A surface of exposed β-strands poses a double chemical problem: its backbone needs hydrogen-bond partners, while its side chains, a mixture of nonpolar, polar and charged groups, need a cover of matching shape. Here that surface belonged to a bacterial transposase containing a Y1_Tnp domain, and the cover was an 86-residue minibinder. All structures and binding effects described, however plausible, were computed rather than measured.

Target sequence: MPRQPRLDIPNILHHVIVRGIERRDIFDDNHDRARFVSRLSELLTQSGTRCFAWALMSNHFHLLLMPTTVPLAQTMRRLLTGHAVYFNRRHKRTGHLFQNR

Starting binder sequence: QPEIVYVQTSEGLFAGAFYPYPDESKEPITEGNKITFRYYDKNGNIIMEIIFEKEDDDITVEIIEYDPDTGETTRTYYKPEDVTEF

Computed backbone of the complex, before any changes:
């Protein structure tokens, strides 16, 4: 078996990026950012997913995640749906917030 | 719950990490448009650095892993277009 980087073993580090639809802002202020990070922390703890770093831009975010047994798609779906509902309610908006969602 | 540590730079980068175990530095290292997060093992050896560098409206990511037993260093570099999306 050819040698692979350590990141190719189970618990692979993923670089995840998610963008707002049509380049729209997904965070309007630091309240939105703090709420997102708090929810992220809760969901990662529930799934056993480690997050090594994150970065939030106004219209997209980056996560460096290492999941364990829970599929990353499940955790991401909960995070994105929750933020979209929160953001739309707080900012009196309707419709999809994230691209491809 | 893990401690949430973050910084917002003058370049508009809002970034952070979660620092549960082992107990390590909570302050990311900032330098202009770069933020560096360091991870250590229980003996205090650096085992990973994550570097975010802001370029216009995007971020590049470099991950540096250190093996304290062998001295090997592995570098992985991501550009915005090189990511896996869900």

Each round altered the current lead, the best binder up to that point. Round 1 introduced T76I at a binder threonine that had no lasting contact with the target. The predicted effect on binding was neutral, and the mutation was not kept. Isoleucine also stayed clear of the target, which probably explained the indifference.

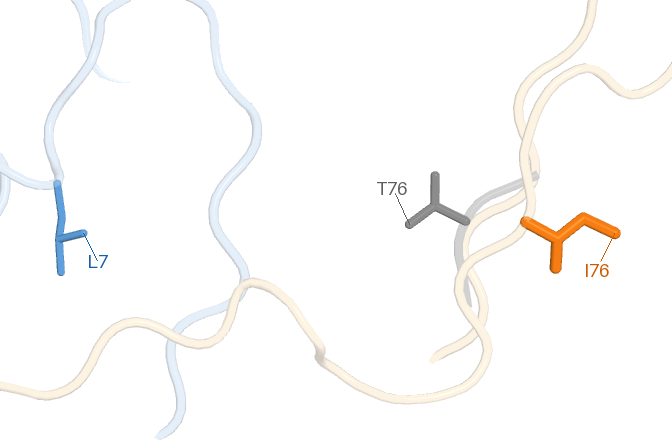
T76I near target Leu7, with the old side chain in gray, the new one in orange and the target in blue. Dashes in these pictures mark polar contacts in a single prediction; the text follows the consensus of the predictions, so the two can differ.

Round 2 made A17F, where the binder's alanine grazed target Phe52, Ala53 and Trp54. No net effect on modelled binding followed, so alanine stayed. Phenylalanine only grazed the same residues, suggesting that its ring found little extra surface to bury.

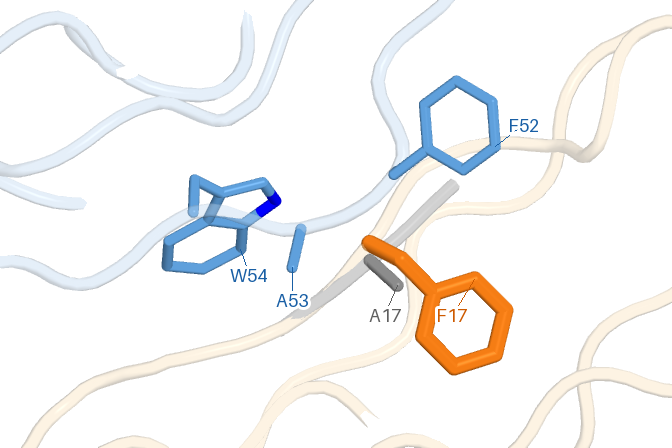
A17F beside target Phe52, Ala53 and Trp54.

Round 3 combined A15I and F18Y. Binder Ala15 rested on target Ala55, while binder Phe18 nestled among target Val37, Leu40, Ser41, Leu44, Cys51 and Trp54. Relative to the current lead, the pair greatly lowered predicted affinity and was dropped. The binder shifted, leaving both new residues just brushing target Trp54. Crowding by isoleucine or a hydroxyl in a largely nonpolar pocket could have been responsible, but the two could not be separated.

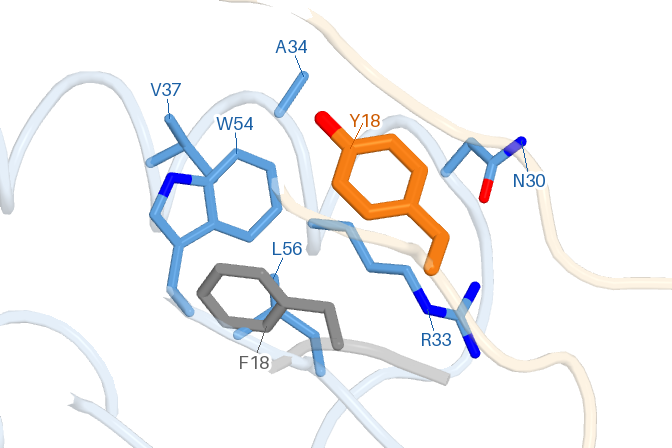
F18Y with target Arg33, Val37, Trp54 and Leu56, the old binder overlaid on the new pose.

Round 4 tested F52Y at a binder ring lying against target Ala53, Trp54, Ala55 and Leu64. Under this mutation the predicted interface became far weaker, and phenylalanine stayed. The binder could no longer be placed reliably, so its new contacts were unknown. A plausible cause was the cost of burying a hydroxyl without a hydrogen-bond partner.

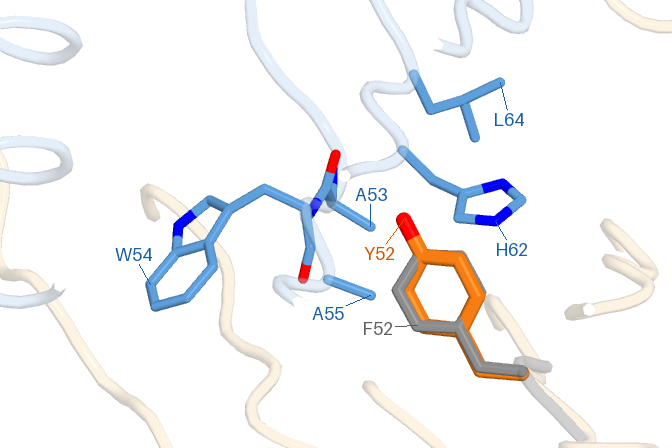
F52Y among target Ala53, Trp54, Ala55, His62 and Leu64.

Round 5 made V83A at a binder loop residue touching target His15 and Ile17. Placed in the current lead, it shifted predicted binding favorably and was carried forward. Alanine kept both contacts. Binder Thr84 now met target Pro5 and formed a backbone hydrogen bond with target Ile17, and binder Glu85 gained a salt bridge to target Arg19. The smaller side chain may have let the tail settle against the target strand.

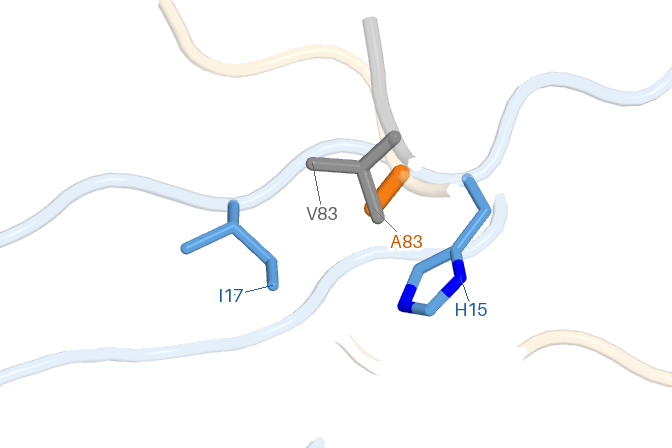
V83A beside target His15 and Ile17.

Round 6 paired G12N with F14M. Binder Gly12 had no persistent contact; binder Phe14 touched target Arg33, Trp54 and Leu56, pairing its backbone with the last. With these mutations, modelled binding improved, and both were kept. Asparagine skimmed target Leu56, Met57 and Ser58, while methionine preserved the backbone bond and the packing against target Arg33 and Trp54. A flexible side chain may have fitted better, or the loop may have benefited; neither mutation was tested alone.

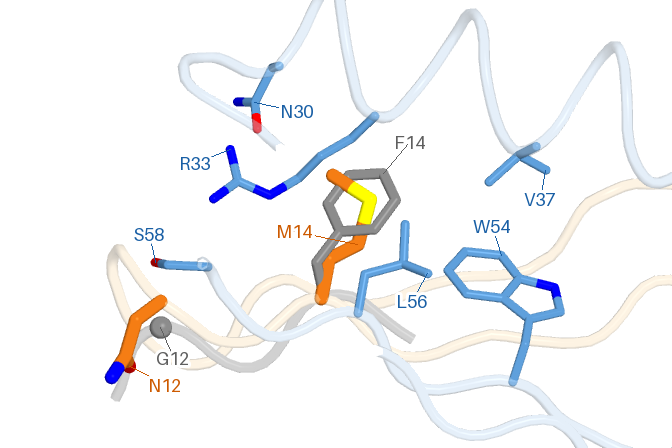
F14M and G12N with target Asn30, Arg33, Val37, Trp54, Leu56 and Ser58.

Round 7 introduced E85L at the binder glutamate paired with target Arg19. The computed effect on binding was neutral, and glutamate stayed. Leucine lay against target Ile17 and Arg19, so nonpolar contact perhaps offset the lost salt bridge.

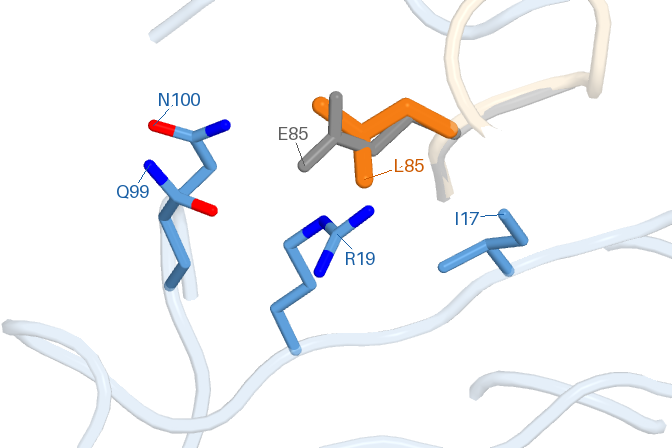
E85L near target Ile17, Arg19, Gln99 and Asn100.

Round 8 made Y19W at a binder strand position with no stable target contact. Predicted binding was impaired, and the mutation was dropped. Tryptophan made no stable contact either, so the interface offered no explanation.

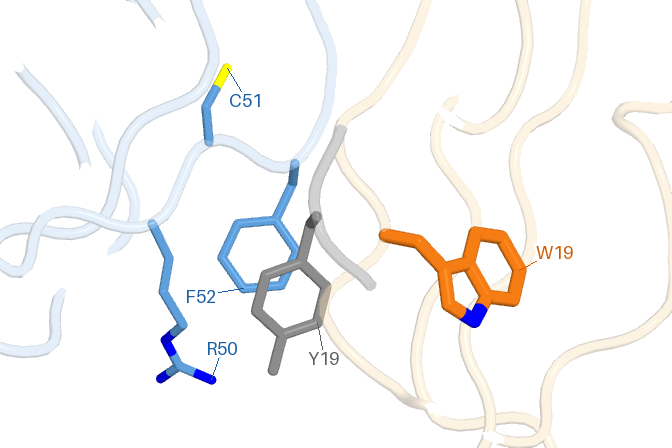
Y19W near target Arg50, Cys51 and Phe52.

Round 9 tested F37E, where the binder's ring lightly touched target Ala53. Against the current lead, it sharply lowered expected affinity and was discarded. Glutamate did not engage the target. Despite gains elsewhere, binder Tyr39 lost its hydrogen bond to the backbone of target Phe52, and binder Ile50 left target Ala53 and Leu64. The ring had probably supported a nonpolar cluster that tolerated a charge poorly.

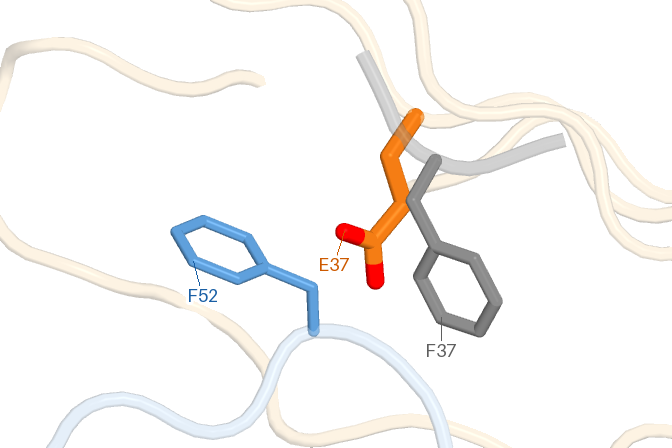
F37E near target Phe52, the old binder overlaid on the new pose.

Round 10 introduced A15Y at the binder alanine resting on target Ala55. Under this mutation the modelled interface became weaker, so alanine stayed. Tyrosine kept that contact, but binder Val7 replaced binder Tyr6 against target Trp54. Extra bulk apparently disturbed the neighboring strand, a reading also compatible with round 3.

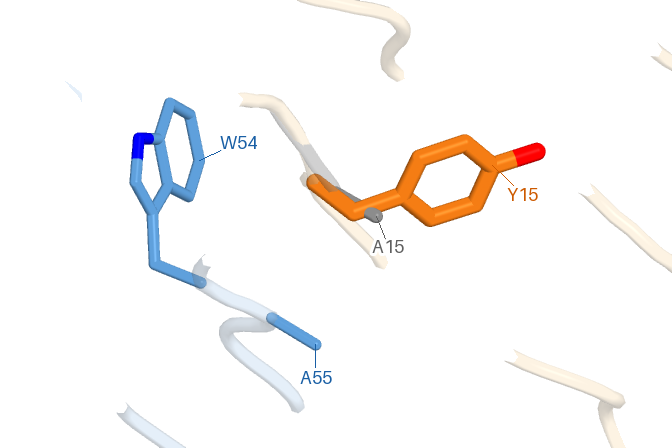
A15Y beside target Trp54 and Ala55.

Round 11 combined K54Y and Y78F. Binder Lys54 grazed target Met57, and binder Tyr78 leaned on target His15. In the current lead, the pair shifted predicted binding unfavorably and was not kept. The new tyrosine had no steady partner, while phenylalanine retained target His15. Binder Asp58 lost its salt bridge to target Arg19 and hydrogen bond to target His60, a possible cause that could not be assigned to either mutation.

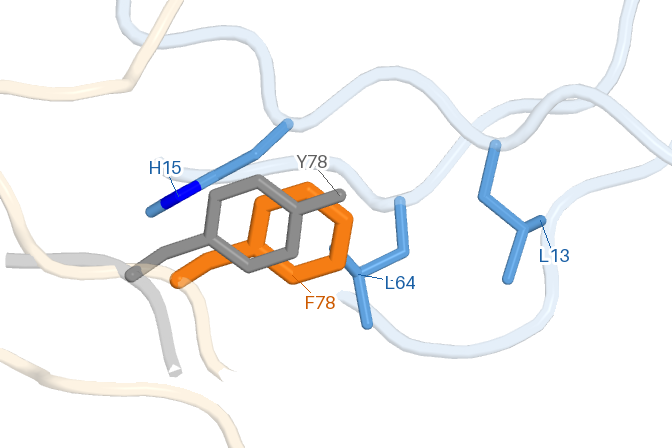
Y78F with target Leu13, His15 and Leu64.

Round 12 made E11D at a binder loop residue whose backbone hydrogen-bonded to target Arg33. With this mutation, computed binding held steady, and glutamate stayed. Aspartate lost the bond, while binder Met14 gained contact with target Leu56. Perhaps these changes balanced, or the bond contributed little.

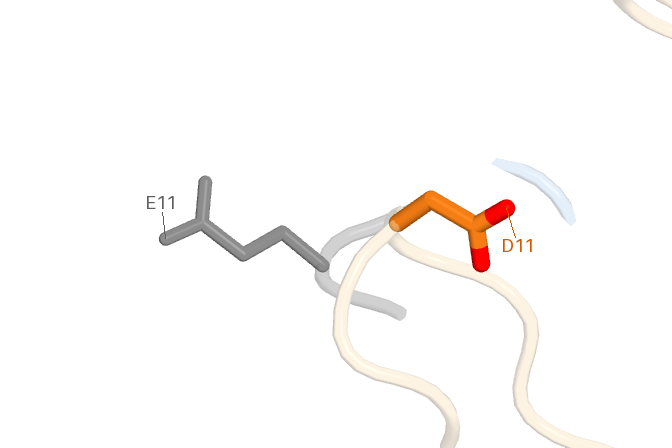
E11D, with no target residue close enough to be drawn.

Round 13 tested I59S, where the binder's isoleucine lay against target His62. The predicted effect on binding was favorable, and the mutation was carried forward. Serine touched target Met57 and hydrogen-bonded to target His60 and His62. A small hydroxyl probably suited the histidine ring nitrogens better than a hydrocarbon had. Elsewhere, binder Ser10 and Met14 reached target Asn30, while binder Phe52 gave up target Ala53 and Trp54.

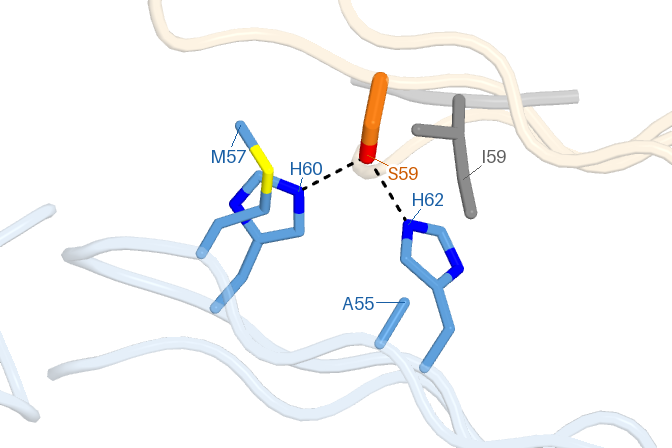
I59S among target Ala55, Met57, His60 and His62.

Round 14 paired I4Y with E85Q. Binder Ile4 sat against target Val37 and Trp54; binder Glu85 by now only skimmed target Arg3, Gln4, Leu7 and Asn100. A large impairment of predicted binding followed, and both were dropped. Tyrosine kept isoleucine's partners, glutamine had none, and binder Ser10 and Met14 lost target Asn30. The larger ring may have pushed that edge away, although its role was not isolated.

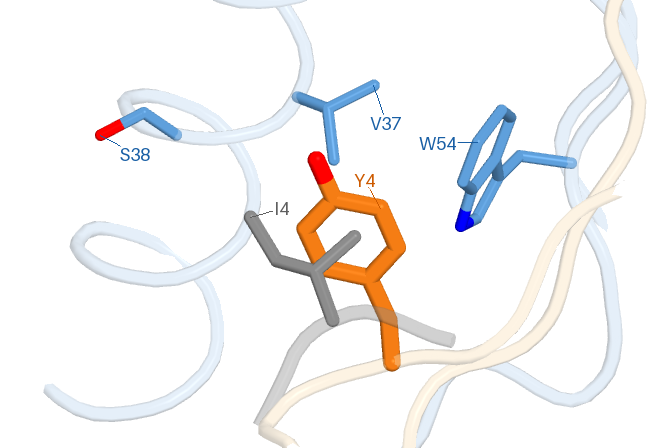
I4Y beside target Val37, Ser38 and Trp54.

Round 15 introduced D23I at a binder loop residue brushing target Phe52. Compared with the current lead, it greatly reduced modelled affinity and was discarded. Isoleucine made no lasting contact, and binder Ile4, Ser10 and Met14 each lost an interaction. Aspartate often stabilizes turns and may have done so here, but its slight target contact did not explain the loss.

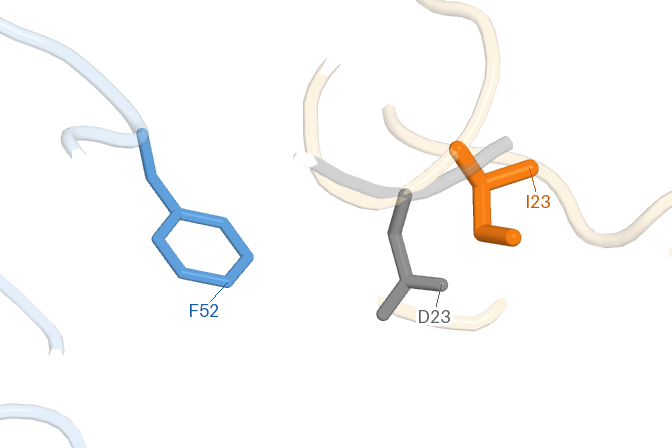
D23I near target Phe52.

Round 16 combined S10A and E85I. The backbone of binder Ser10 hydrogen-bonded to target Asn30, and binder Glu85 skimmed target Arg3, Gln4, Leu7 and Asn100. Under the pair, the predicted interface became much weaker, and neither was kept. Alanine preserved the bond and isoleucine grazed target Asn100, but binder Ile4 and Ala17 lost their hold on target Trp54. That loosening may have mattered, though which mutation caused it was unclear.

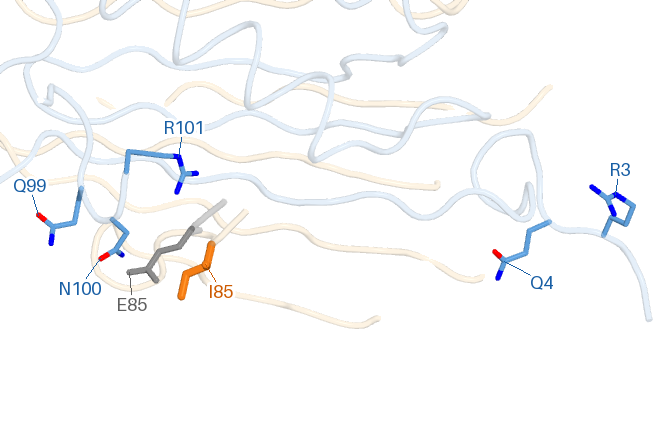
E85I near target Arg3, Gln4, Gln99, Asn100 and Arg101.

Round 17 made P80W at a binder loop proline touching target His60. Placed in the current lead, it moved computed binding unfavorably, so proline stayed. Tryptophan reached target Ala55, Met57 and His62, but the binder shifted and its Phe18 lost target Val37. Making room for the large ring apparently cost more than its contacts repaid.

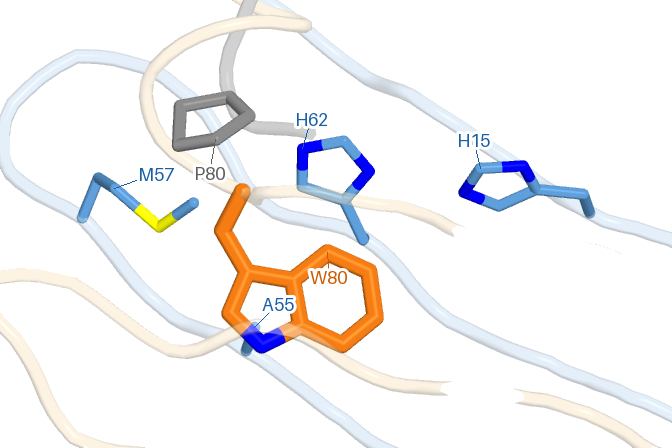
P80W with target His15, Ala55, Met57 and His62, the old binder overlaid on the new pose.

Round 18 paired M48R with E85P. Binder Met48 covered target Leu13 and Phe52, while binder Glu85 had the same glancing contacts as before. With these mutations, predicted binding held steady, and neither was adopted. Arginine kept methionine's partners, probably through the hydrocarbon part of its side chain, and proline brushed target Leu7 and Arg101.

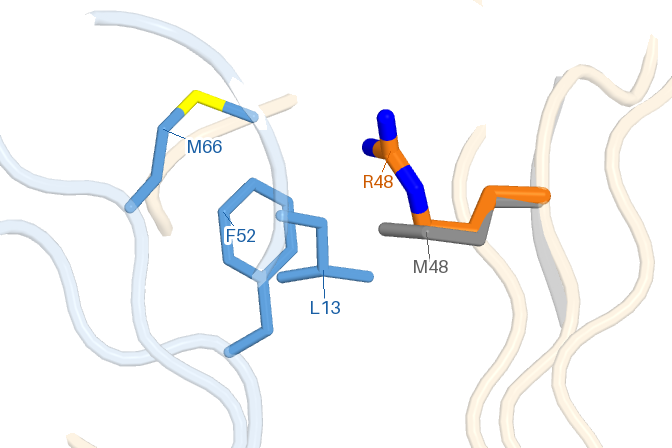
M48R beside target Leu13, Phe52 and Met66.

The best design emerged from round 13. It carried G12N, F14M, I59S and V83A, had a confidently modelled interface, and was predicted to bind far better than the starting binder.

Final binder sequence: QPEIVYVQTSENLMAGAFYPYPDESKEPITEGNKITFRYYDKNGNIIMEIIFEKEDDDSTVEIIEYDPDTGETTRTYYKPEDATEF

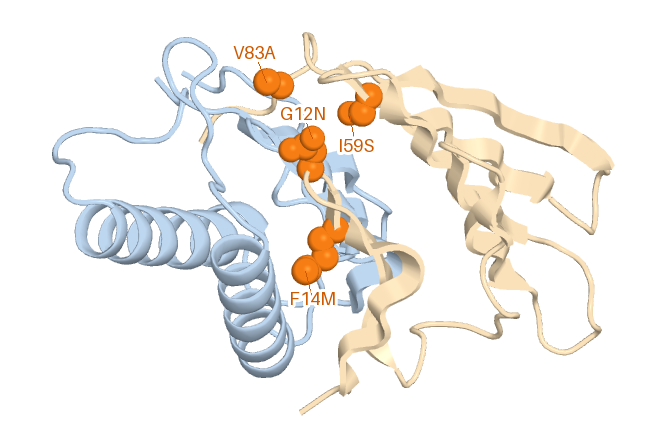
The final complex, with the target in pale blue, the binder in pale orange and side chains that differ from the start as orange spheres.

The predictions favored a binder that combined backbone pairing with closely fitted nonpolar side chains. Binder Met14 and Gly16 paired with the backbone of target Leu56 and Trp54, and binder Thr84 with that of target Ile17. Binder Phe18 filled the pocket between target Trp54 and the adjacent helix; binder Tyr39, Ile50 and Phe52 covered the sheet around target Phe52, Ala55 and Leu64; and binder Phe86 lay among target Val16, Val18, Met76 and Leu80. Small side chains were preferred at several binder positions: alanine at 15 and 83, and a hydrogen-bonding serine at 59, facing the target's histidines.

The predictions disfavored a hydroxyl on binder Phe52, a negative charge in place of binder Phe37, large rings at binder positions 15 and 80, and possibly tyrosine at 4 and 18, each tested only in a pair. They also favored keeping binder Tyr19 and Asp23, whose replacement weakened modelled binding even though they made little or no contact with the target.